# Fitting a minibinder to an aromatic, positively charged site

How does a binder meet a surface that mixes broad aromatic rings with long, positively charged side chains? Rings offer area to bury, while charged and polar groups need partners to replace any water they lose. The target here, a group-specific protein from Bacillales (possibly one domain of it), poses this problem to a 91-residue minibinder that faces it with helices 1 and 3.

Target sequence: MFEVKVDESELRKIYLKKLDEHLEKMDNELLFWDTDDLMKQTRLSWNTIQKEFFYDPRFPKRKLGRKWLFPARKTKEFLLEWLDEQE

Starting binder: SEEARRRKVRYLLGHLRQLLAFLREDVEDVEAKVGPSDMTARTRAAIEDLLRRAGEAKTIDEVQELLFEAHDVAWALEDWVDEAEAELAAQ

Computed backbone of the complex, before any changes:
């Protein structure tokens, strides 16, 4: 497929752009995570989540009735920052 | 530092007390709907035990254990309520 007269760099740019658009579309399926979602997405136990970041002041948790809800986009952003700090 | 550690203990204790206050409100809401029960009585007793132990806690690990227990108590009440609602829907 990448033989003569095809610019591999341009094909790669097109592919990565389409992949980025696809991932952004998938990210819009949930506005909020619940606690089960948080554990599933991080693959961490509740004990670890509670000890490591649930009470970090930057963690964007909200209480609604008896439930904790986590705005999905801001939670992902927080988790990426938190992971970088765990070197 | 010892100062930073004491500030974190105080911070976590504040959250523990807030969580227990929320749980007490949850118990009141449940009892308003279905009346007093063995489950809500046990939940009230657990809240009082956790508040007493919060007054004695001095380390981050101690407060984190109390927070873990408080969340377990809250989830047990939530599960109990969900089961009761499911039985009513099945009738």

All structures and binding changes described here come from computer predictions, with nothing measured in the lab. Each mutant is compared with the reference, the best design so far, which is initially the starting binder.

## 1. Q64Y

Would the Q64Y mutant outcompete the reference for the target? No, it is predicted to lose by a wide margin. In binder helix 3, Gln64 rests against target Lys51 and makes a backbone hydrogen bond to target Gln50. A tyrosine ring may be too bulky here, though the mutant has no reliable bound structure to confirm this.

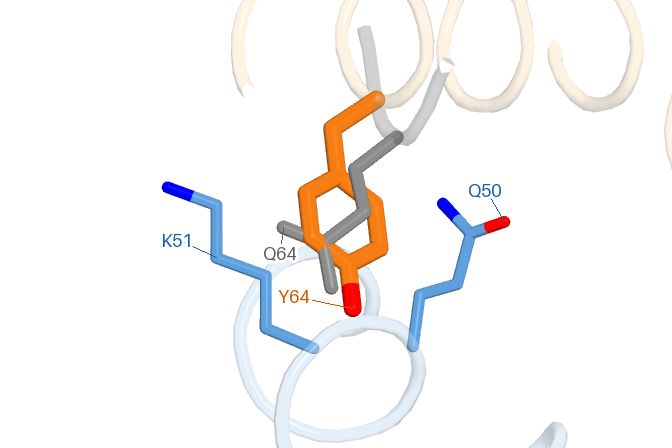
Q64Y beside target Gln50 and Lys51, with the old side chain gray, the new one orange and target residues blue. In every panel, a dashed line is a polar contact in that particular model; the description keeps to bonds found in a majority of the models.

## 2. H71Q

Does H71Q strengthen the binder's hold on the target? No, predicted binding gets much weaker. Binder His71, in helix 3, lies against target Trp46 and Phe54 and hydrogen-bonds to target Tyr55. The mutant's placement is uncertain, but glutamine, although able to hydrogen-bond, probably cannot replace the ring's packing.

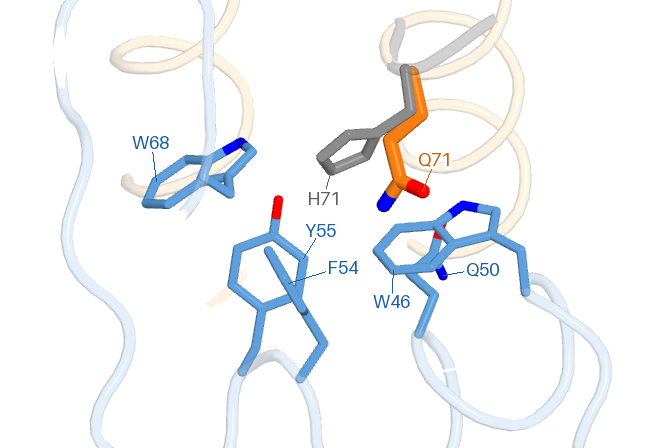
H71Q laid onto the reference pose, with target Trp46, Gln50, Phe54, Tyr55 and Trp68.

## 3. L19M

Would L19M tighten the binder's grip? No, the modelled grip weakens greatly. Binder Leu19, in helix 1, only grazes target Tyr55, and the mutant cannot be placed with confidence. So slight a contact does not explain the loss.

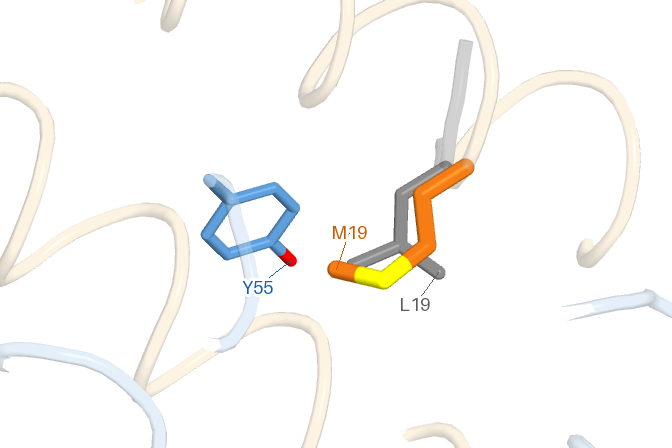
L19M beside target Tyr55.

## 4. L19F

Would L19F help or hurt the interaction? It is expected to hurt, though less than methionine does. Again, no dependable complex emerges. Since both a flexible chain and a ring do worse, leucine's shape may matter for packing within the binder, next to target Tyr55.

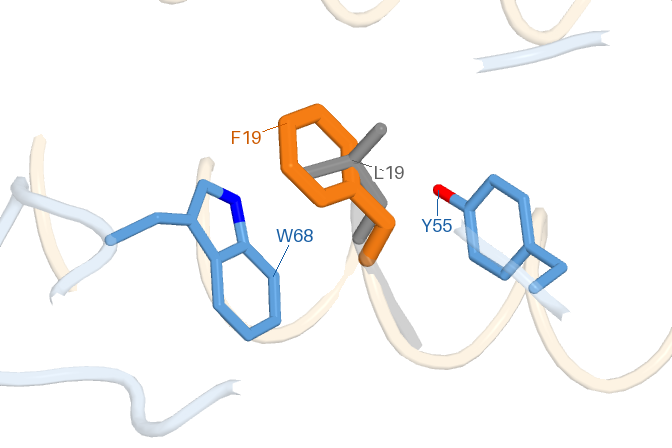
L19F beside target Tyr55 and Trp68.

## 5. F68L

If F68L were the only difference from the reference, would binding remain the same? No, it is predicted to fall sharply. Binder Phe68, in helix 3, presses against target Trp46 and Asn47, and its backbone hydrogen-bonds to target Gln50. The mutant's contacts are uncertain, but leucine may offer too little flat surface to replace the ring.

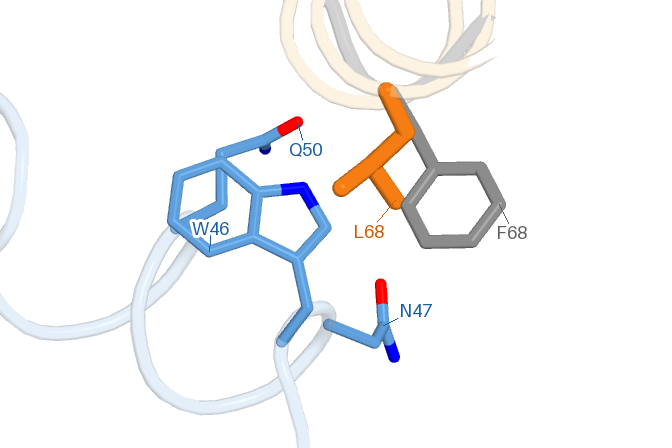
F68L laid onto the reference pose, with target Trp46, Asn47 and Gln50.

## 6. D26S

Would the D26S mutant beat the reference to the target? No, the prediction puts it far behind. Binder Asp26, in helix 1, sits against target Arg66. Serine gives no trustworthy pose, perhaps because it has neither the reach nor the negative charge to engage that arginine.

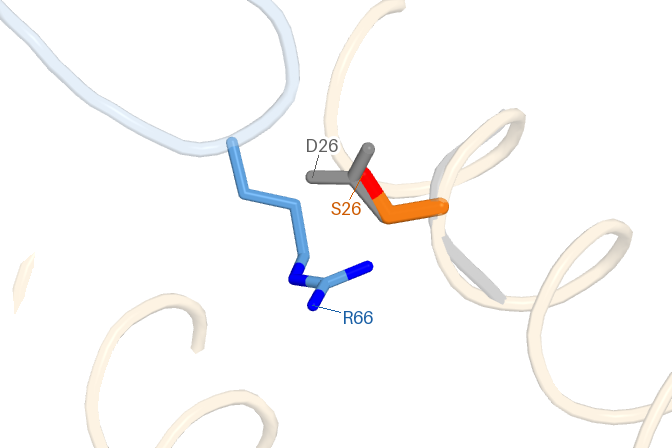
D26S laid onto the reference pose, with target Arg66.

## 7. L67I

Does L67I give the binder a firmer hold? No, computed binding is far weaker. Binder Leu67, in helix 3, nestles against target Tyr55. Isoleucine is the same size but branches nearer the backbone, which may spoil the fit or strain the helix. Its own contacts cannot be established.

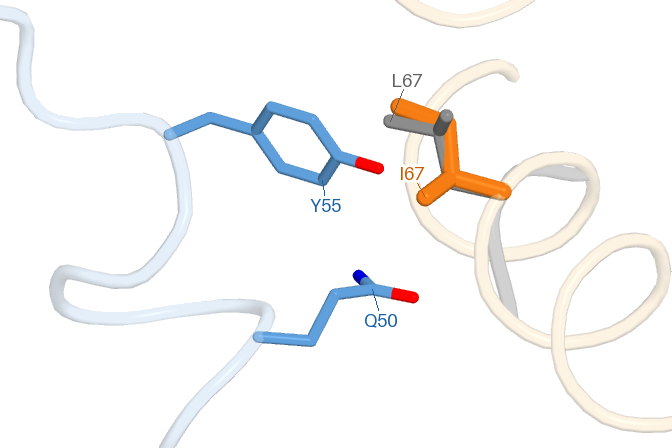
L67I laid onto the reference pose, with target Gln50 and Tyr55.

## 8. E78D

Would E78D strengthen the binder's grip? Yes, predicted binding strengthens, and this mutant becomes the reference. Binder Glu78, in helix 3, forms a salt bridge with target Lys67. Asp78 keeps it while also touching and forming a salt bridge with target Arg66, and binder Phe68 gains packing against target Gln50. The shorter side chain seems to put the same charge where both basic residues can use it.

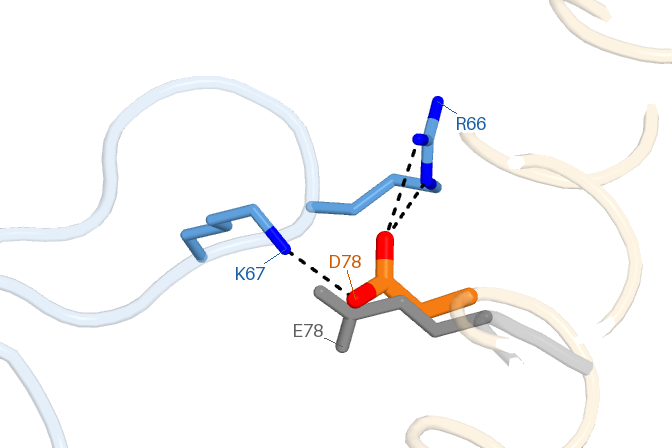
E78D beside target Arg66 and Lys67.

## 9. W75F

Would W75F help or hurt at the interface? It is predicted to help, so it joins E78D in the reference. Binder Trp75, in helix 3, contacts target Trp46, whereas Phe75 meets both Trp46 and Thr35. The smaller ring may seat better, enough to offset the packing lost between binder Phe68 and target Gln50 and between binder Asp78 and target Arg66.

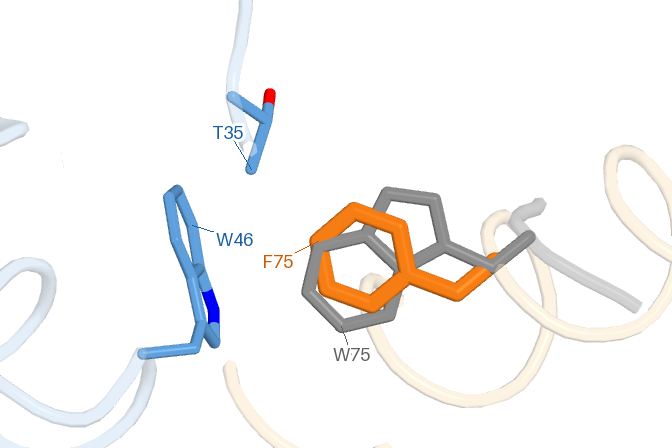
W75F beside target Thr35 and Trp46.

## 10. F68G

With F68G as the only change, would binding stay the same? No, a large drop is predicted. Glycine removes the binder ring that meets target Trp46 and Asn47, and no convincing complex results. Its flexibility may also loosen helix 3, whose backbone bonds to target Gln50.

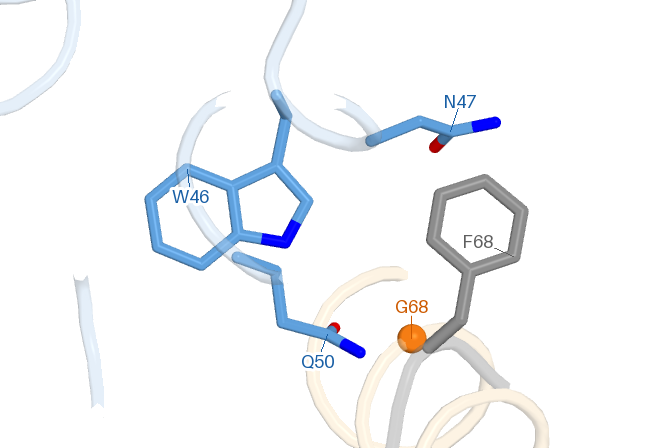
F68G laid onto the reference pose, with target Trp46, Asn47 and Gln50.

## 11. F68Q

Would the F68Q mutant outcompete the reference? No, it is expected to lose heavily. Glutamine could in principle hydrogen-bond with target Asn47 or Gln50, but the mutant finds no reliable position. Together with leucine and glycine, it suggests that this spot needs the breadth of a ring.

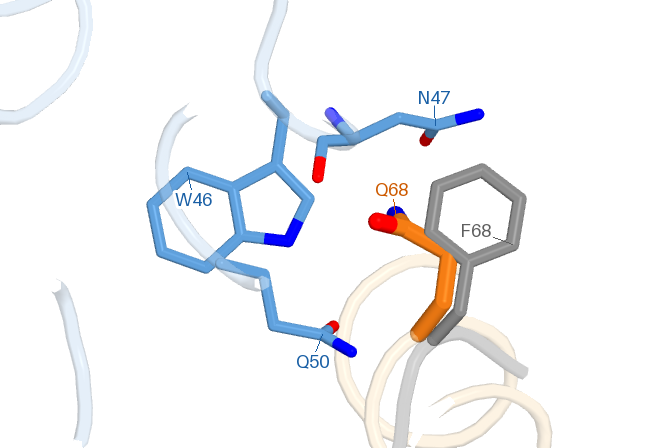
F68Q laid onto the reference pose, with target Trp46, Asn47 and Gln50.

## 12. V81A

Does V81A improve the binder's hold? Yes, modelled binding is stronger, and the edit is carried forward. Both valine and alanine touch target Arg66 from helix 3. With alanine, binder Phe22 reaches target Trp68 and binder Val30 reaches Arg66, so the smaller side chain may let helix 1 settle closer. There are apparent costs: binder Lys33 approaches the like charge of Arg66, and binder Phe68 leaves target Trp46.

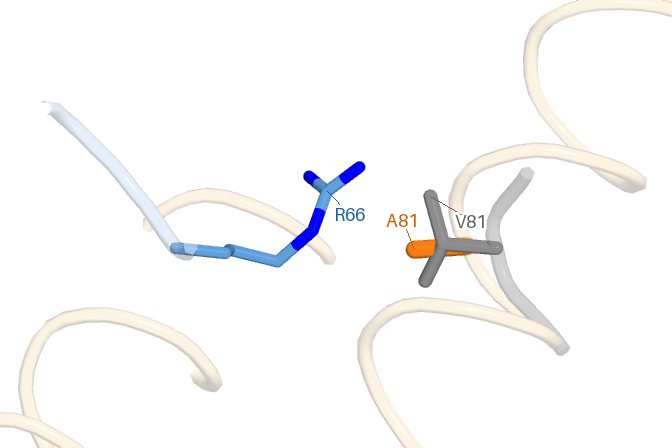
V81A beside target Arg66.

## 13. F22E

Would F22E make the binder grip more tightly? Yes, predicted binding improves, and the mutant becomes the reference. Binder Phe22, in helix 1, lies against target Lys63 and Trp68. Glu22 trades this packing for a salt bridge with Lys63, suggesting that a charge serves better here than a ring. Meanwhile, binder His71 picks up contact with Trp68, and binder Ala81 parts from target Arg66.

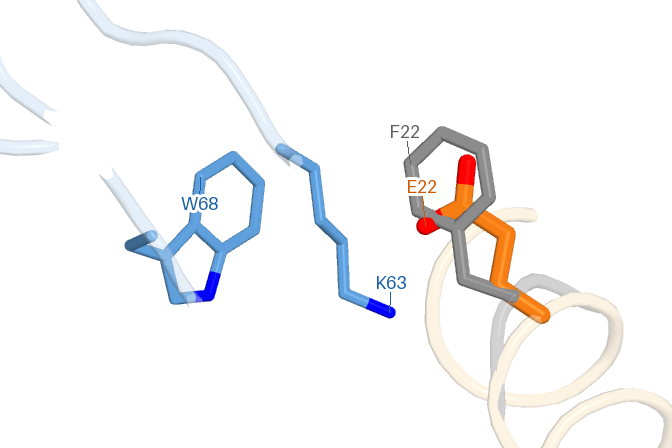
F22E beside target Lys63 and Trp68.

## 14. H71M

Would H71M help or hurt binding? The prediction is that it hurts. Methionine still touches target Trp46 and Phe54 but lacks histidine's contact with Trp68 and hydrogen bond to Tyr55. Binder Tyr11 and Leu12 also lose their packing against Tyr55, and binder Glu22 loses its salt bridge. New contacts elsewhere, including a backbone hydrogen bond from binder Leu67 to target Gln50, apparently fail to compensate.

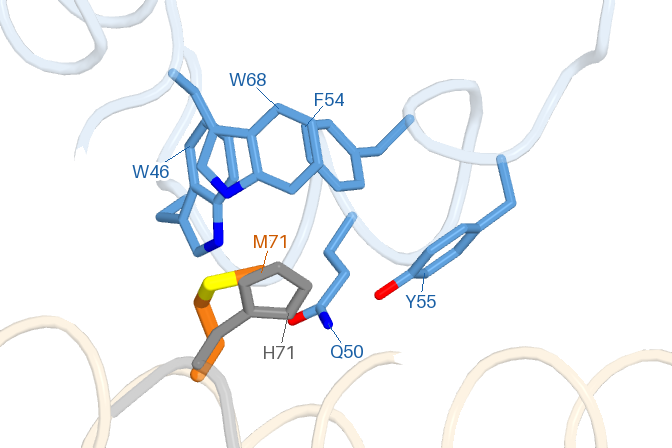
H71M among target Trp46, Gln50, Phe54, Tyr55 and Trp68.

## 15. H71S

If only H71S set the mutant apart, would binding be unchanged? No, computed binding falls steeply. Serine hydrogen-bonds to target Gln50 but gives up all of histidine's aromatic partners, and binder Gln64 and Phe68 lose their own hydrogen bonds to Gln50. Glutamine, methionine and serine together suggest that position 71 needs both a ring and a polar group.

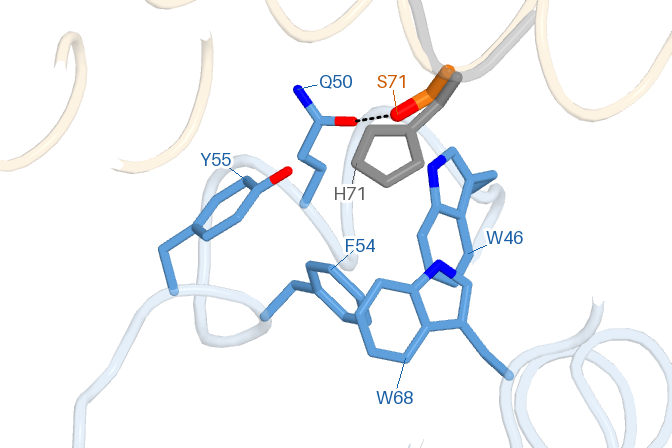
H71S among target Trp46, Gln50, Phe54, Tyr55 and Trp68.

## 16. Q64N

Would the Q64N mutant win a contest with the reference? Plausibly not; they are predicted to be evenly matched, and the reference stays. Binder Gln64 now bonds to target Gln50 through both backbone and side chain. Asn64 keeps the backbone bond and touches target Lys51. Binder Phe68 shifts packing from target Gln50 to Trp46, and binder His71 from target Trp68 to Gln50, so gains and losses seem to cancel.

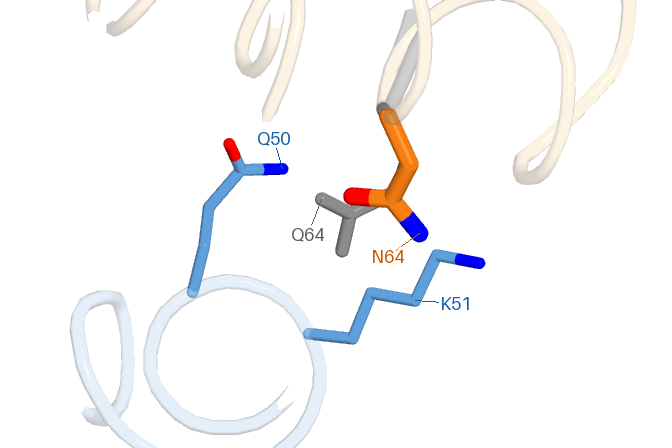
Q64N beside target Gln50 and Lys51.

## What this target wants

The best design combines E78D, W75F, V81A and F22E. It has a confidently modelled interface and is predicted to bind far better than the starting binder.

Final binder: SEEARRRKVRYLLGHLRQLLAELREDVEDVEAKVGPSDMTARTRAAIEDLLRRAGEAKTIDEVQELLFEAHDVAFALDDWADEAEAELAAQ

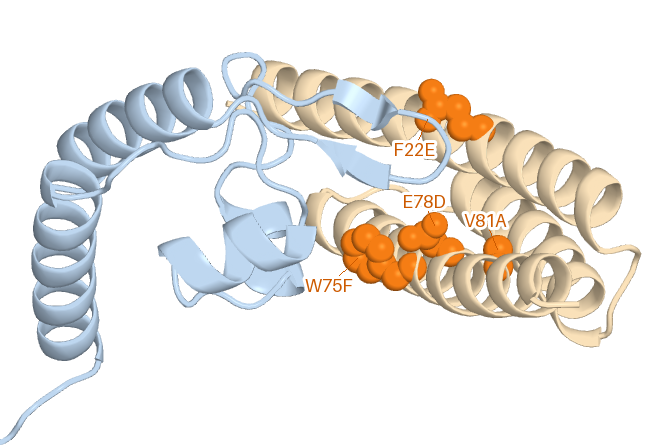
The final complex, with the target pale blue, the binder pale orange and side chains that differ from the start as orange spheres.

At the target's aromatic patch, the predictions favor closely matched shapes: His71 for ring packing and a hydrogen bond, phenylalanine at binder positions 68 and 75, and Leu67 against target Tyr55. Binder Tyr11, Leu12 and His15 also surround that tyrosine, though no mutant tests them. Position 64 accepts either glutamine or asparagine.

Around target Lys63, Arg66 and Lys67, the predictions favor acidic partners, namely binder Glu22, Asp26 and Asp78, with a small alanine nearby at 81. Binder Asp82 and Glu85 add further salt bridges in the final model.

The predictions argue against removing the rings at 68 and 71, putting a bulky tyrosine at 64 or trimming Asp26 to serine. They also favor leaving Leu19 and Leu67 alone, since even similar hydrophobic side chains fare poorly there.